Interviewer: What chemical problem does this site on the bacterial large ribosomal subunit protein bL21 pose?

Designer: Its strands present greasy side chains beside polar and charged ones, so a binder has to cover the former without stranding the latter away from water. All structures and outcomes here are computed predictions, and none is a measurement.

Interviewer: The target sequence is: MTESRYAVIEAQGLQYRVAKEEEHILPHMGAEPGQEVTFDRVLLIADGKGVKIGQPLVEGASVKVQVLGTERGPKIQVGVYKRRKKYRRKIGYRDTLTRVKILDIRG

The starting design, a helical minibinder of 90 residues, is: SVAEAVLRAFAENPGADPRLMAFVLSDFGDDIEREVFRRTARRRARRGVRRLRRRSDRAARAYLRDPGSARATERVWRAAEAMLDFLEAQ

This is the structural model for those sequences.
Amino acid sequence: MTESRYAVIEAQGLQYRVAKEEEHILPHMGAEPGQEVTFDRVLLIADGKGVKIGQPLVEGASVKVQVLGTERGPKIQVGVYKRRKKYRRKIGYRDTLTRVKILDIRG
Amino acid sequence: SVAEAVLRAFAENPGADPRLMAFVLSDFGDDIEREVFRRTARRRARRGVRRLRRRSDRAARAYLRDPGSARATERVWRAAEAMLDFLEAQ
Repeated sequence: MTESRYAVIEAQGLQYRVAKEEEHILPHMGAEPGQEVTFDRVLLIADGKGVKIGQPLVEGASVKVQVLGTERGPKIQVGVYKRRKKYRRKIGYRDTLTRVKILDIRG
Repeated sequence: SVAEAVLRAFAENPGADPRLMAFVLSDFGDDIEREVFRRTARRRARRGVRRLRRRSDRAARAYLRDPGSARATERVWRAAEAMLDFLEAQ
């Protein structure tokens, strides 16, 4: 906890800032609860010792997560959210998301 | 702070992806503001960081709207530099 290591990962064109022990809702992965999954698309790693910025990816870096389960996406009307027409279409078809816990950030 | 270290790393790496910088300016904004509020209760500093966050958000949105624009890219880098300069002065 005292060493605040962060990573920025890319999943399906979106960026997520993650740190060990955090829970995040990520795009559907098709993985079973309990499975460990490793993301190798790491864009940035930062900690108290320094920062590595990817060109575009940080080589040798990865983030390991444990799948906690599957969740449904929000059923909220698009007009309440952002004014992006494409997003409205995806919300209607993207009702499956994956909750994960960040286990480790390697880099 | 981590936010300062990240912004400094971008300043030292001008070849870095502007998309990642735009994300950092937007996503780290709460952390940056919290750090300034922890360092000082002065109203001038608190207004200053909020103004710079708004500048950063506008630059990031302009970049994402037109990533091929040299002008939008420059705005993102200038916003990051201004925030870094502000943080170093606090």

Each trial mutates the binder and is compared with the reference, the best design so far. What does L20S do?

Designer: L20, in helix 2, rests against target V8, L43 and L44. With serine, the design is far less likely to bind, by the model. No reliable pose emerges, probably because a small polar group cannot cover that hydrophobic patch.

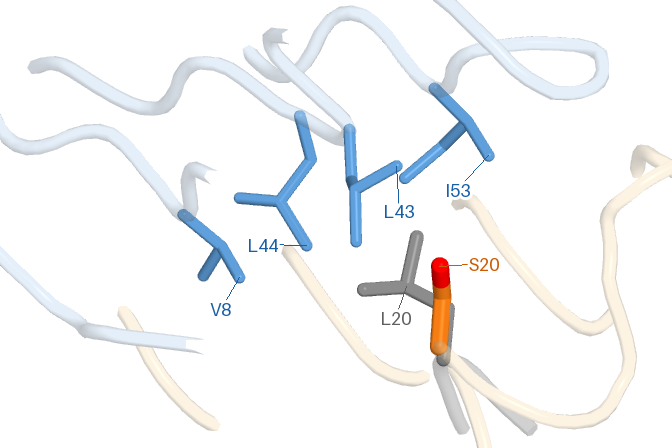
L20S, with the old side chain gray, the new one orange, and target V8, L43, L44 and I53 blue. Dashes in these pictures mark polar contacts in a single prediction; the text follows the consensus of the predictions, so the two can differ.

Interviewer: And F28M, along the same helix?

Designer: F28 lies against target R17. The mutant is predicted to bind more tightly and becomes the reference. Methionine only grazes target Y6; a flexible chain may fit here more easily than a ring.

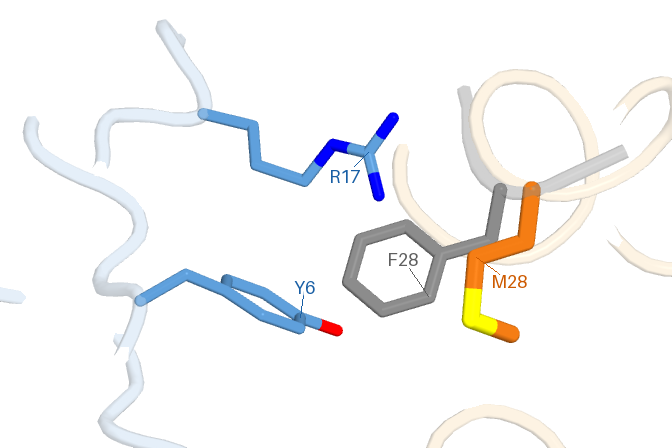
F28M beside target Y6 and R17.

Interviewer: What about L20I?

Designer: Leucine meets target V8, L43 and L44. Predicted binding is far weaker with its isomer, so leucine stays. Isoleucine keeps only target L43, perhaps because branching near the backbone changes its reach.

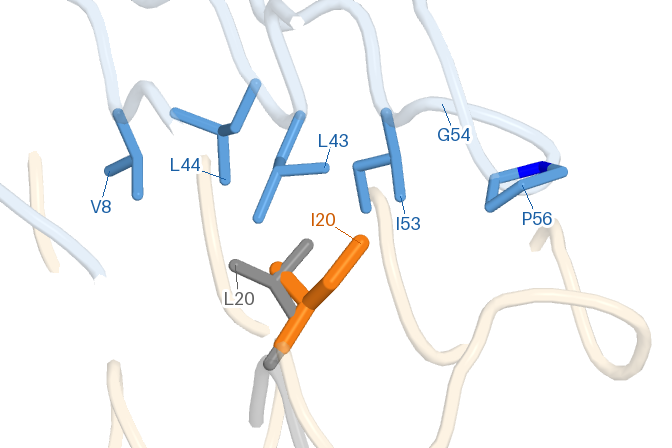
L20I near target V8, L43, L44 and I53.

Interviewer: How does F10L fare, in helix 1?

Designer: F10 covers target L44 and I53. Predicted binding is about the same, and the reference stands. Leucine retains target I53, while binder M28 settles against target Y6, possibly offsetting the lost contact.

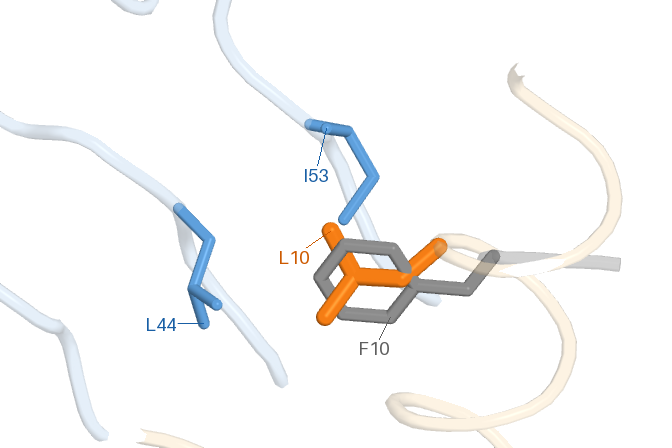
F10L with target L44 and I53.

Interviewer: And D66S?

Designer: D66 sits in a loop without steady target contact. The model finds binding about as likely, so aspartate remains. Serine makes no lasting contact either, which probably explains the indifference.

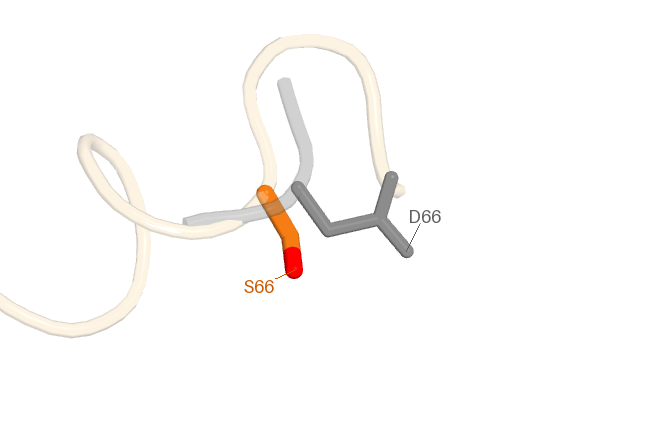
D66S, with no target residue close enough to draw.

Interviewer: What happens with D27E, in helix 2?

Designer: D27 leans on target R17 and forms a salt bridge with it. Glutamate makes binding more likely, by the model, and is carried forward. Yet it only brushes that arginine, so the contacts do not explain the gain.

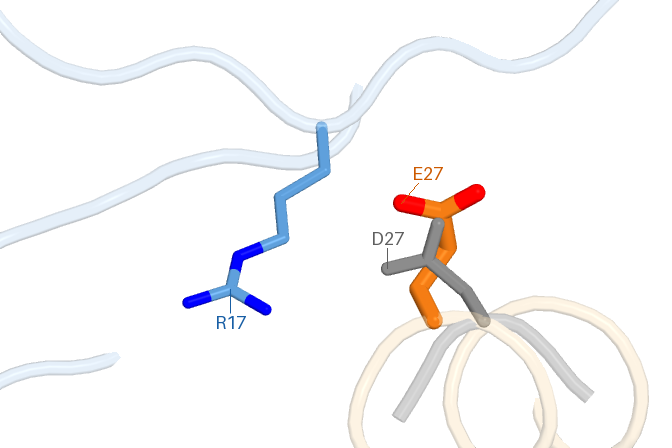
D27E beside target R17.

Interviewer: And L20I on this reference?

Designer: Leucine still touches target V8, L43 and L44. Again the mutant is predicted to bind far more weakly and is dropped. Isoleucine holds target L43 and L44 but misses V8. Binder N13 gains a hydrogen bond to target Q55, while binder R19 loses one to the backbone of target G13. Shape seems to matter as well as greasiness.

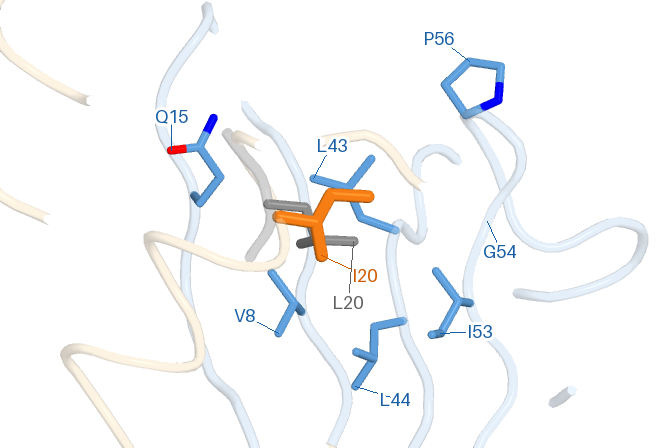
L20I among target V8, Q15, L43, L44 and I53.

Interviewer: What about A5F+V24E?

Designer: A5, in helix 1, grazes target V51, and V24, in helix 2, lightly touches target Y6, V8 and L44. The pair is far less likely to bind, by the model, and is discarded. There is no dependable pose. The ring may crowd the interface, or the charge may face hydrophobic surface, but neither mutation is tested alone.

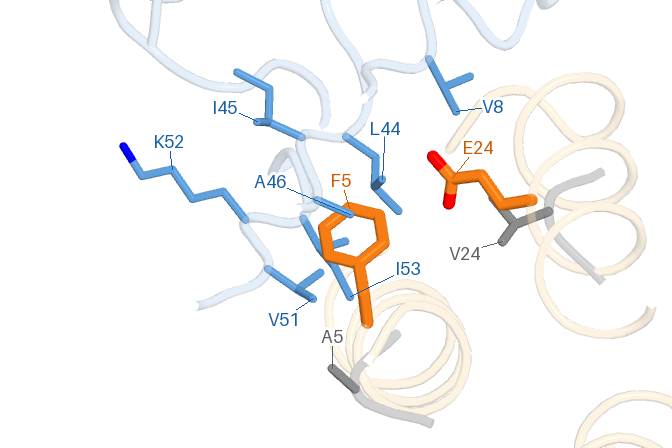
A5F+V24E laid onto the earlier design's pose, near target V8, L44, V51 and I53.

Interviewer: And R19M, in helix 2?

Designer: R19 makes a salt bridge with target E10 and a hydrogen bond to the backbone of target G13. Predicted binding hardly changes, and arginine stays. Methionine merely skims target Q15, suggesting that those polar links are worth little more than the water they displace.

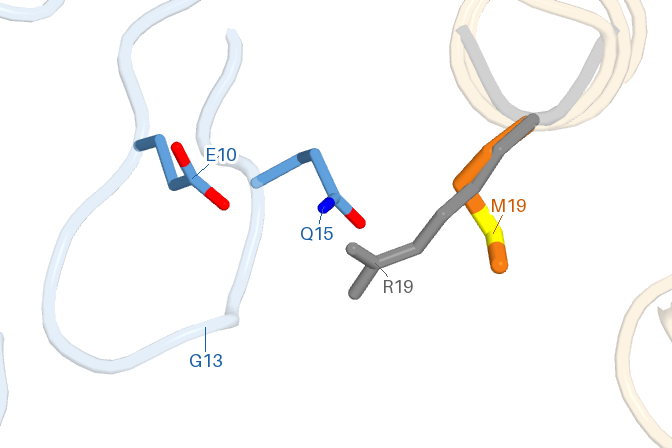
R19M with target E10, G13 and Q15.

Interviewer: What does N13Q+F23E do?

Designer: N13, in a loop, just reaches target I53 and Q55, while F23, in helix 2, spans target V8, Q15, Y16 and R17. By the model, binding becomes far less likely, so neither is kept. No convincing pose forms. Swapping a broad ring for a charge is a plausible cause, though the two effects cannot be separated.

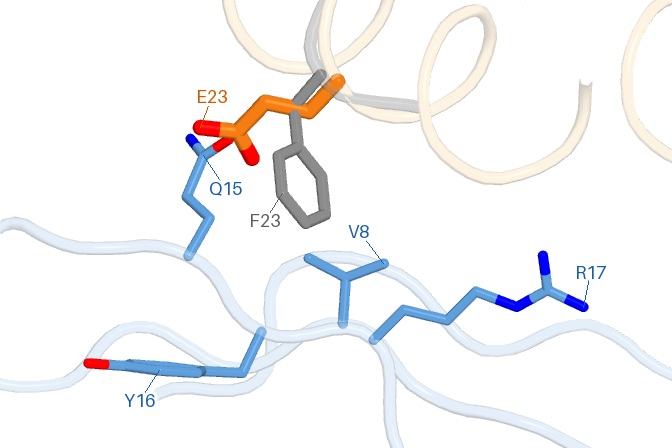
F23E laid onto the earlier design's pose, with target V8, Q15, Y16 and R17.

Interviewer: And A3E+A11R, in helix 1?

Designer: Neither alanine steadily touches the target. Together the mutations give tighter predicted binding, and both enter the reference. Neither new side chain makes a steady contact in this trial, so the cause is unclear and neither earns individual credit.

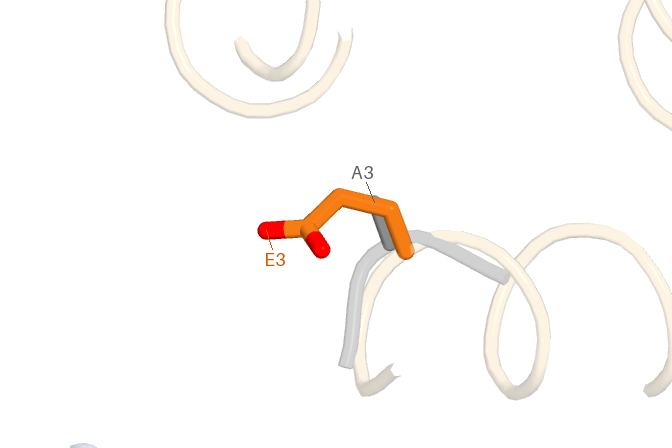
A3E, with no target residue within drawing range.

Interviewer: How about N13S+E27D?

Designer: Here N13 hydrogen-bonds to target Q55, and E27 rests on target R17. This variant is predicted to bind more weakly and is set aside. Serine grazes target I53 and Q55, aspartate keeps the arginine contact and adds a salt bridge, and binder R19 loses its bond to target G13. Undoing D27E may contribute, but N13S could too.

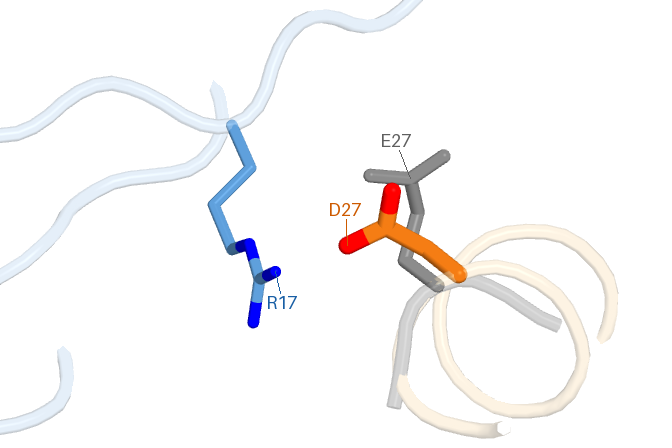
E27D beside target R17.

Interviewer: And E81R, in helix 4?

Designer: E81 has no lasting target contact. The reversal leaves predicted binding essentially level and is not adopted. Arginine also stays off the target, so this charge probably matters little.

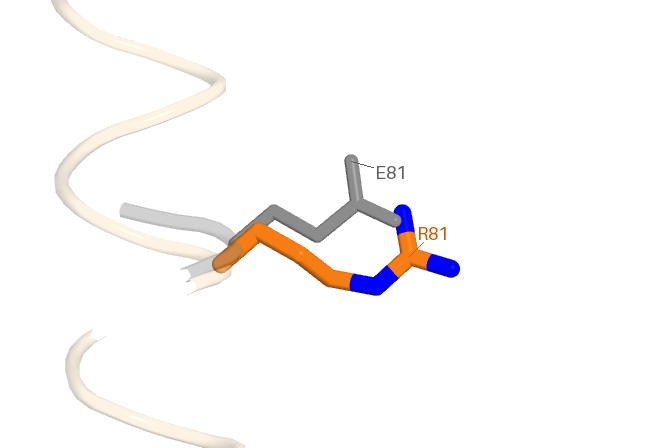
E81R, with no target residue near enough to show.

Interviewer: What about V6L, in helix 1?

Designer: V6 sits against target V51. The model makes the mutant less likely to bind, so valine remains. Leucine reaches both target L44 and V51, but its bulk may disturb how the helix sits.

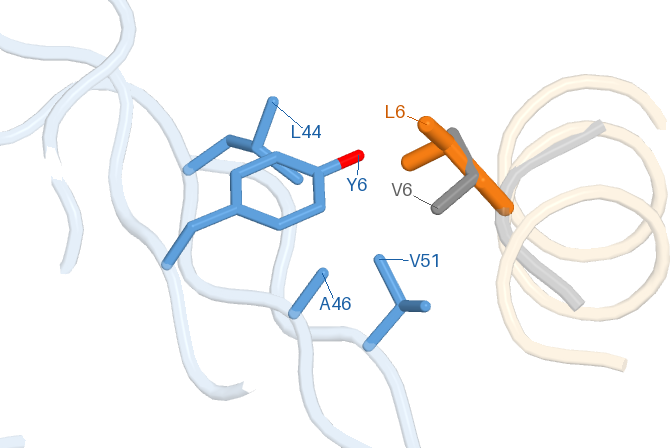
V6L with target Y6, L44, A46 and V51.

Interviewer: And A9I, a turn along?

Designer: A9 nestles against target V51 and I53. Binding is predicted to weaken, and alanine stays. Isoleucine touches the same pair, and binder L20 gains contact with target I53. The space may simply be too tight for a branched chain.

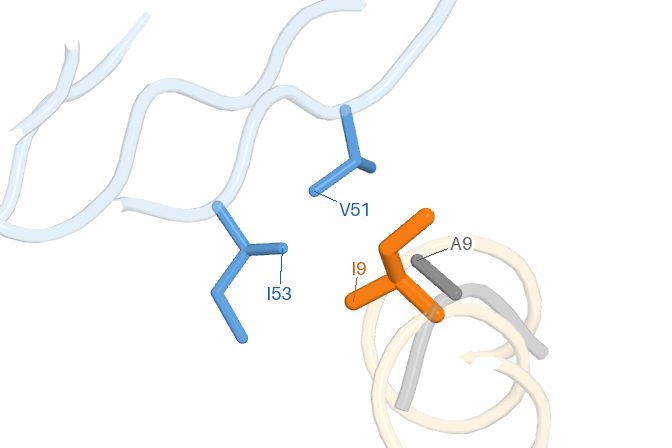
A9I with target V51 and I53.

Interviewer: What does A9M do there?

Designer: It replaces the same alanine against target V51 and I53. This design too is less likely to bind, by the model, and is dropped. Methionine keeps both contacts and is unbranched, which points to size as the shared problem.

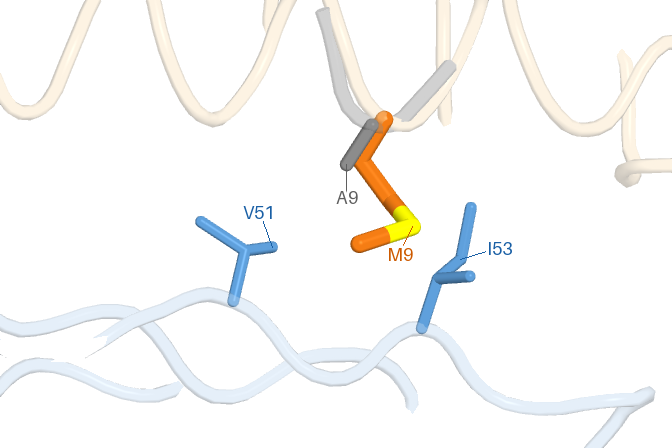
A9M with target V51 and I53.

Interviewer: And E88R, in helix 4?

Designer: E88 makes no steady target contact. The mutant is predicted to bind more tightly and becomes the reference. Arginine makes none either. Elsewhere, binder V2 gains contact with target D47, binder V6 loses target V51, and binder R19 loses its bond to target G13. Longer-range electrostatics might contribute, but the contacts offer no clear explanation.

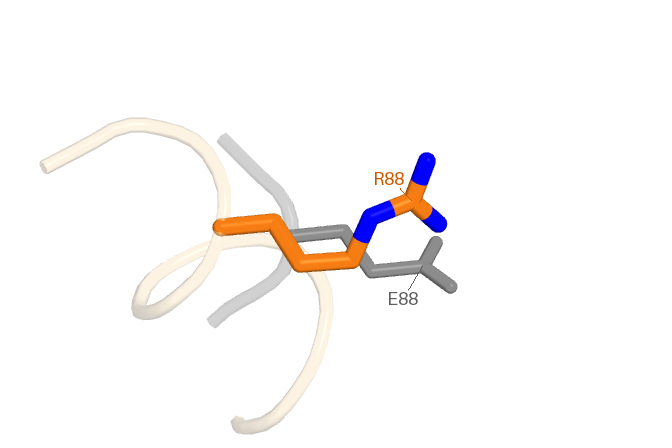
E88R, with the old binder laid onto the new pose and no target residue close enough to draw.

Interviewer: How does E27W fare?

Designer: E27 now lies against target R17 and forms a salt bridge with it. Tryptophan gives far weaker predicted binding, so glutamate stays. The ring still touches the arginine, but the bridge is gone; lost charge and added bulk probably both cost something.

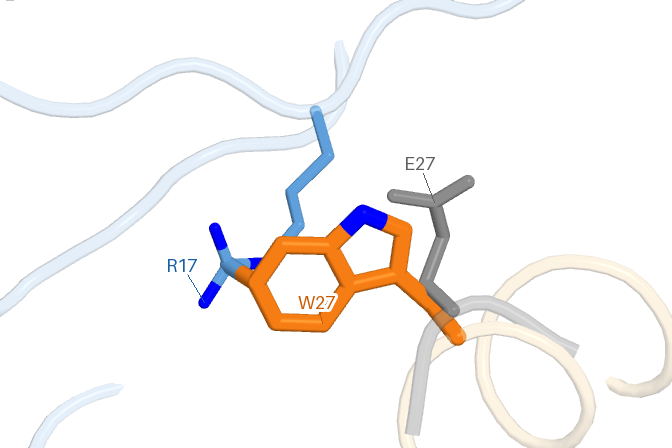
E27W beside target R17.

Interviewer: Which design comes out best overall?

Designer: The one carrying A3E+A11R+D27E+F28M+E88R. By the model, it is far more likely to bind than the start, and its interface is confidently predicted. Its sequence is: SVEEAVLRAFRENPGADPRLMAFVLSEMGDDIEREVFRRTARRRARRGVRRLRRRSDRAARAYLRDPGSARATERVWRAAEAMLDFLRAQ

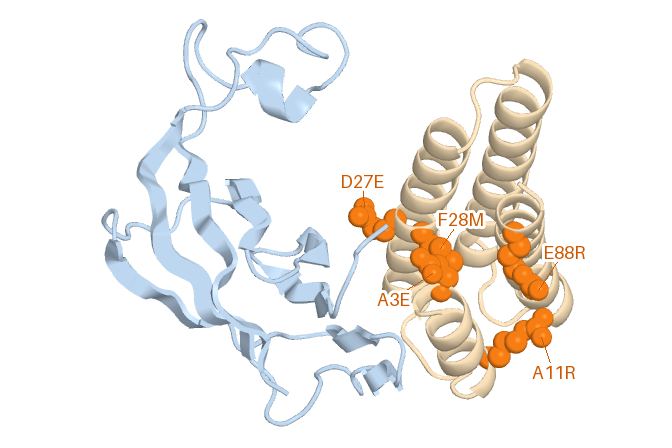
The final complex, with the target pale blue, the binder pale orange, and side chains that differ from the start as orange spheres.

Interviewer: What does this target want from a binder?

Designer: The predictions favor a closely fitted hydrophobic center. Binder L20 covers target V8, L43 and L44, and neither serine nor isoleucine substitutes. Binder F23 lays a ring across target V8, Q15, Y16 and R17. Binder A9 is best kept small against target V51 and I53, while binder F10, over target L44 and I53, tolerates leucine. At the edge, binder V2 meets target Y6 and D47, and binder E3 meets target M1.

They also favor acids beside target R17, where binder E27 and D31 form salt bridges, with glutamate preferred to aspartate at 27. They disfavor extra bulk at binder positions 6 and 9, tryptophan at 27, and possibly acids at 23 and 24, which appear only in paired mutations. An added contact alone does not promise tighter predicted binding.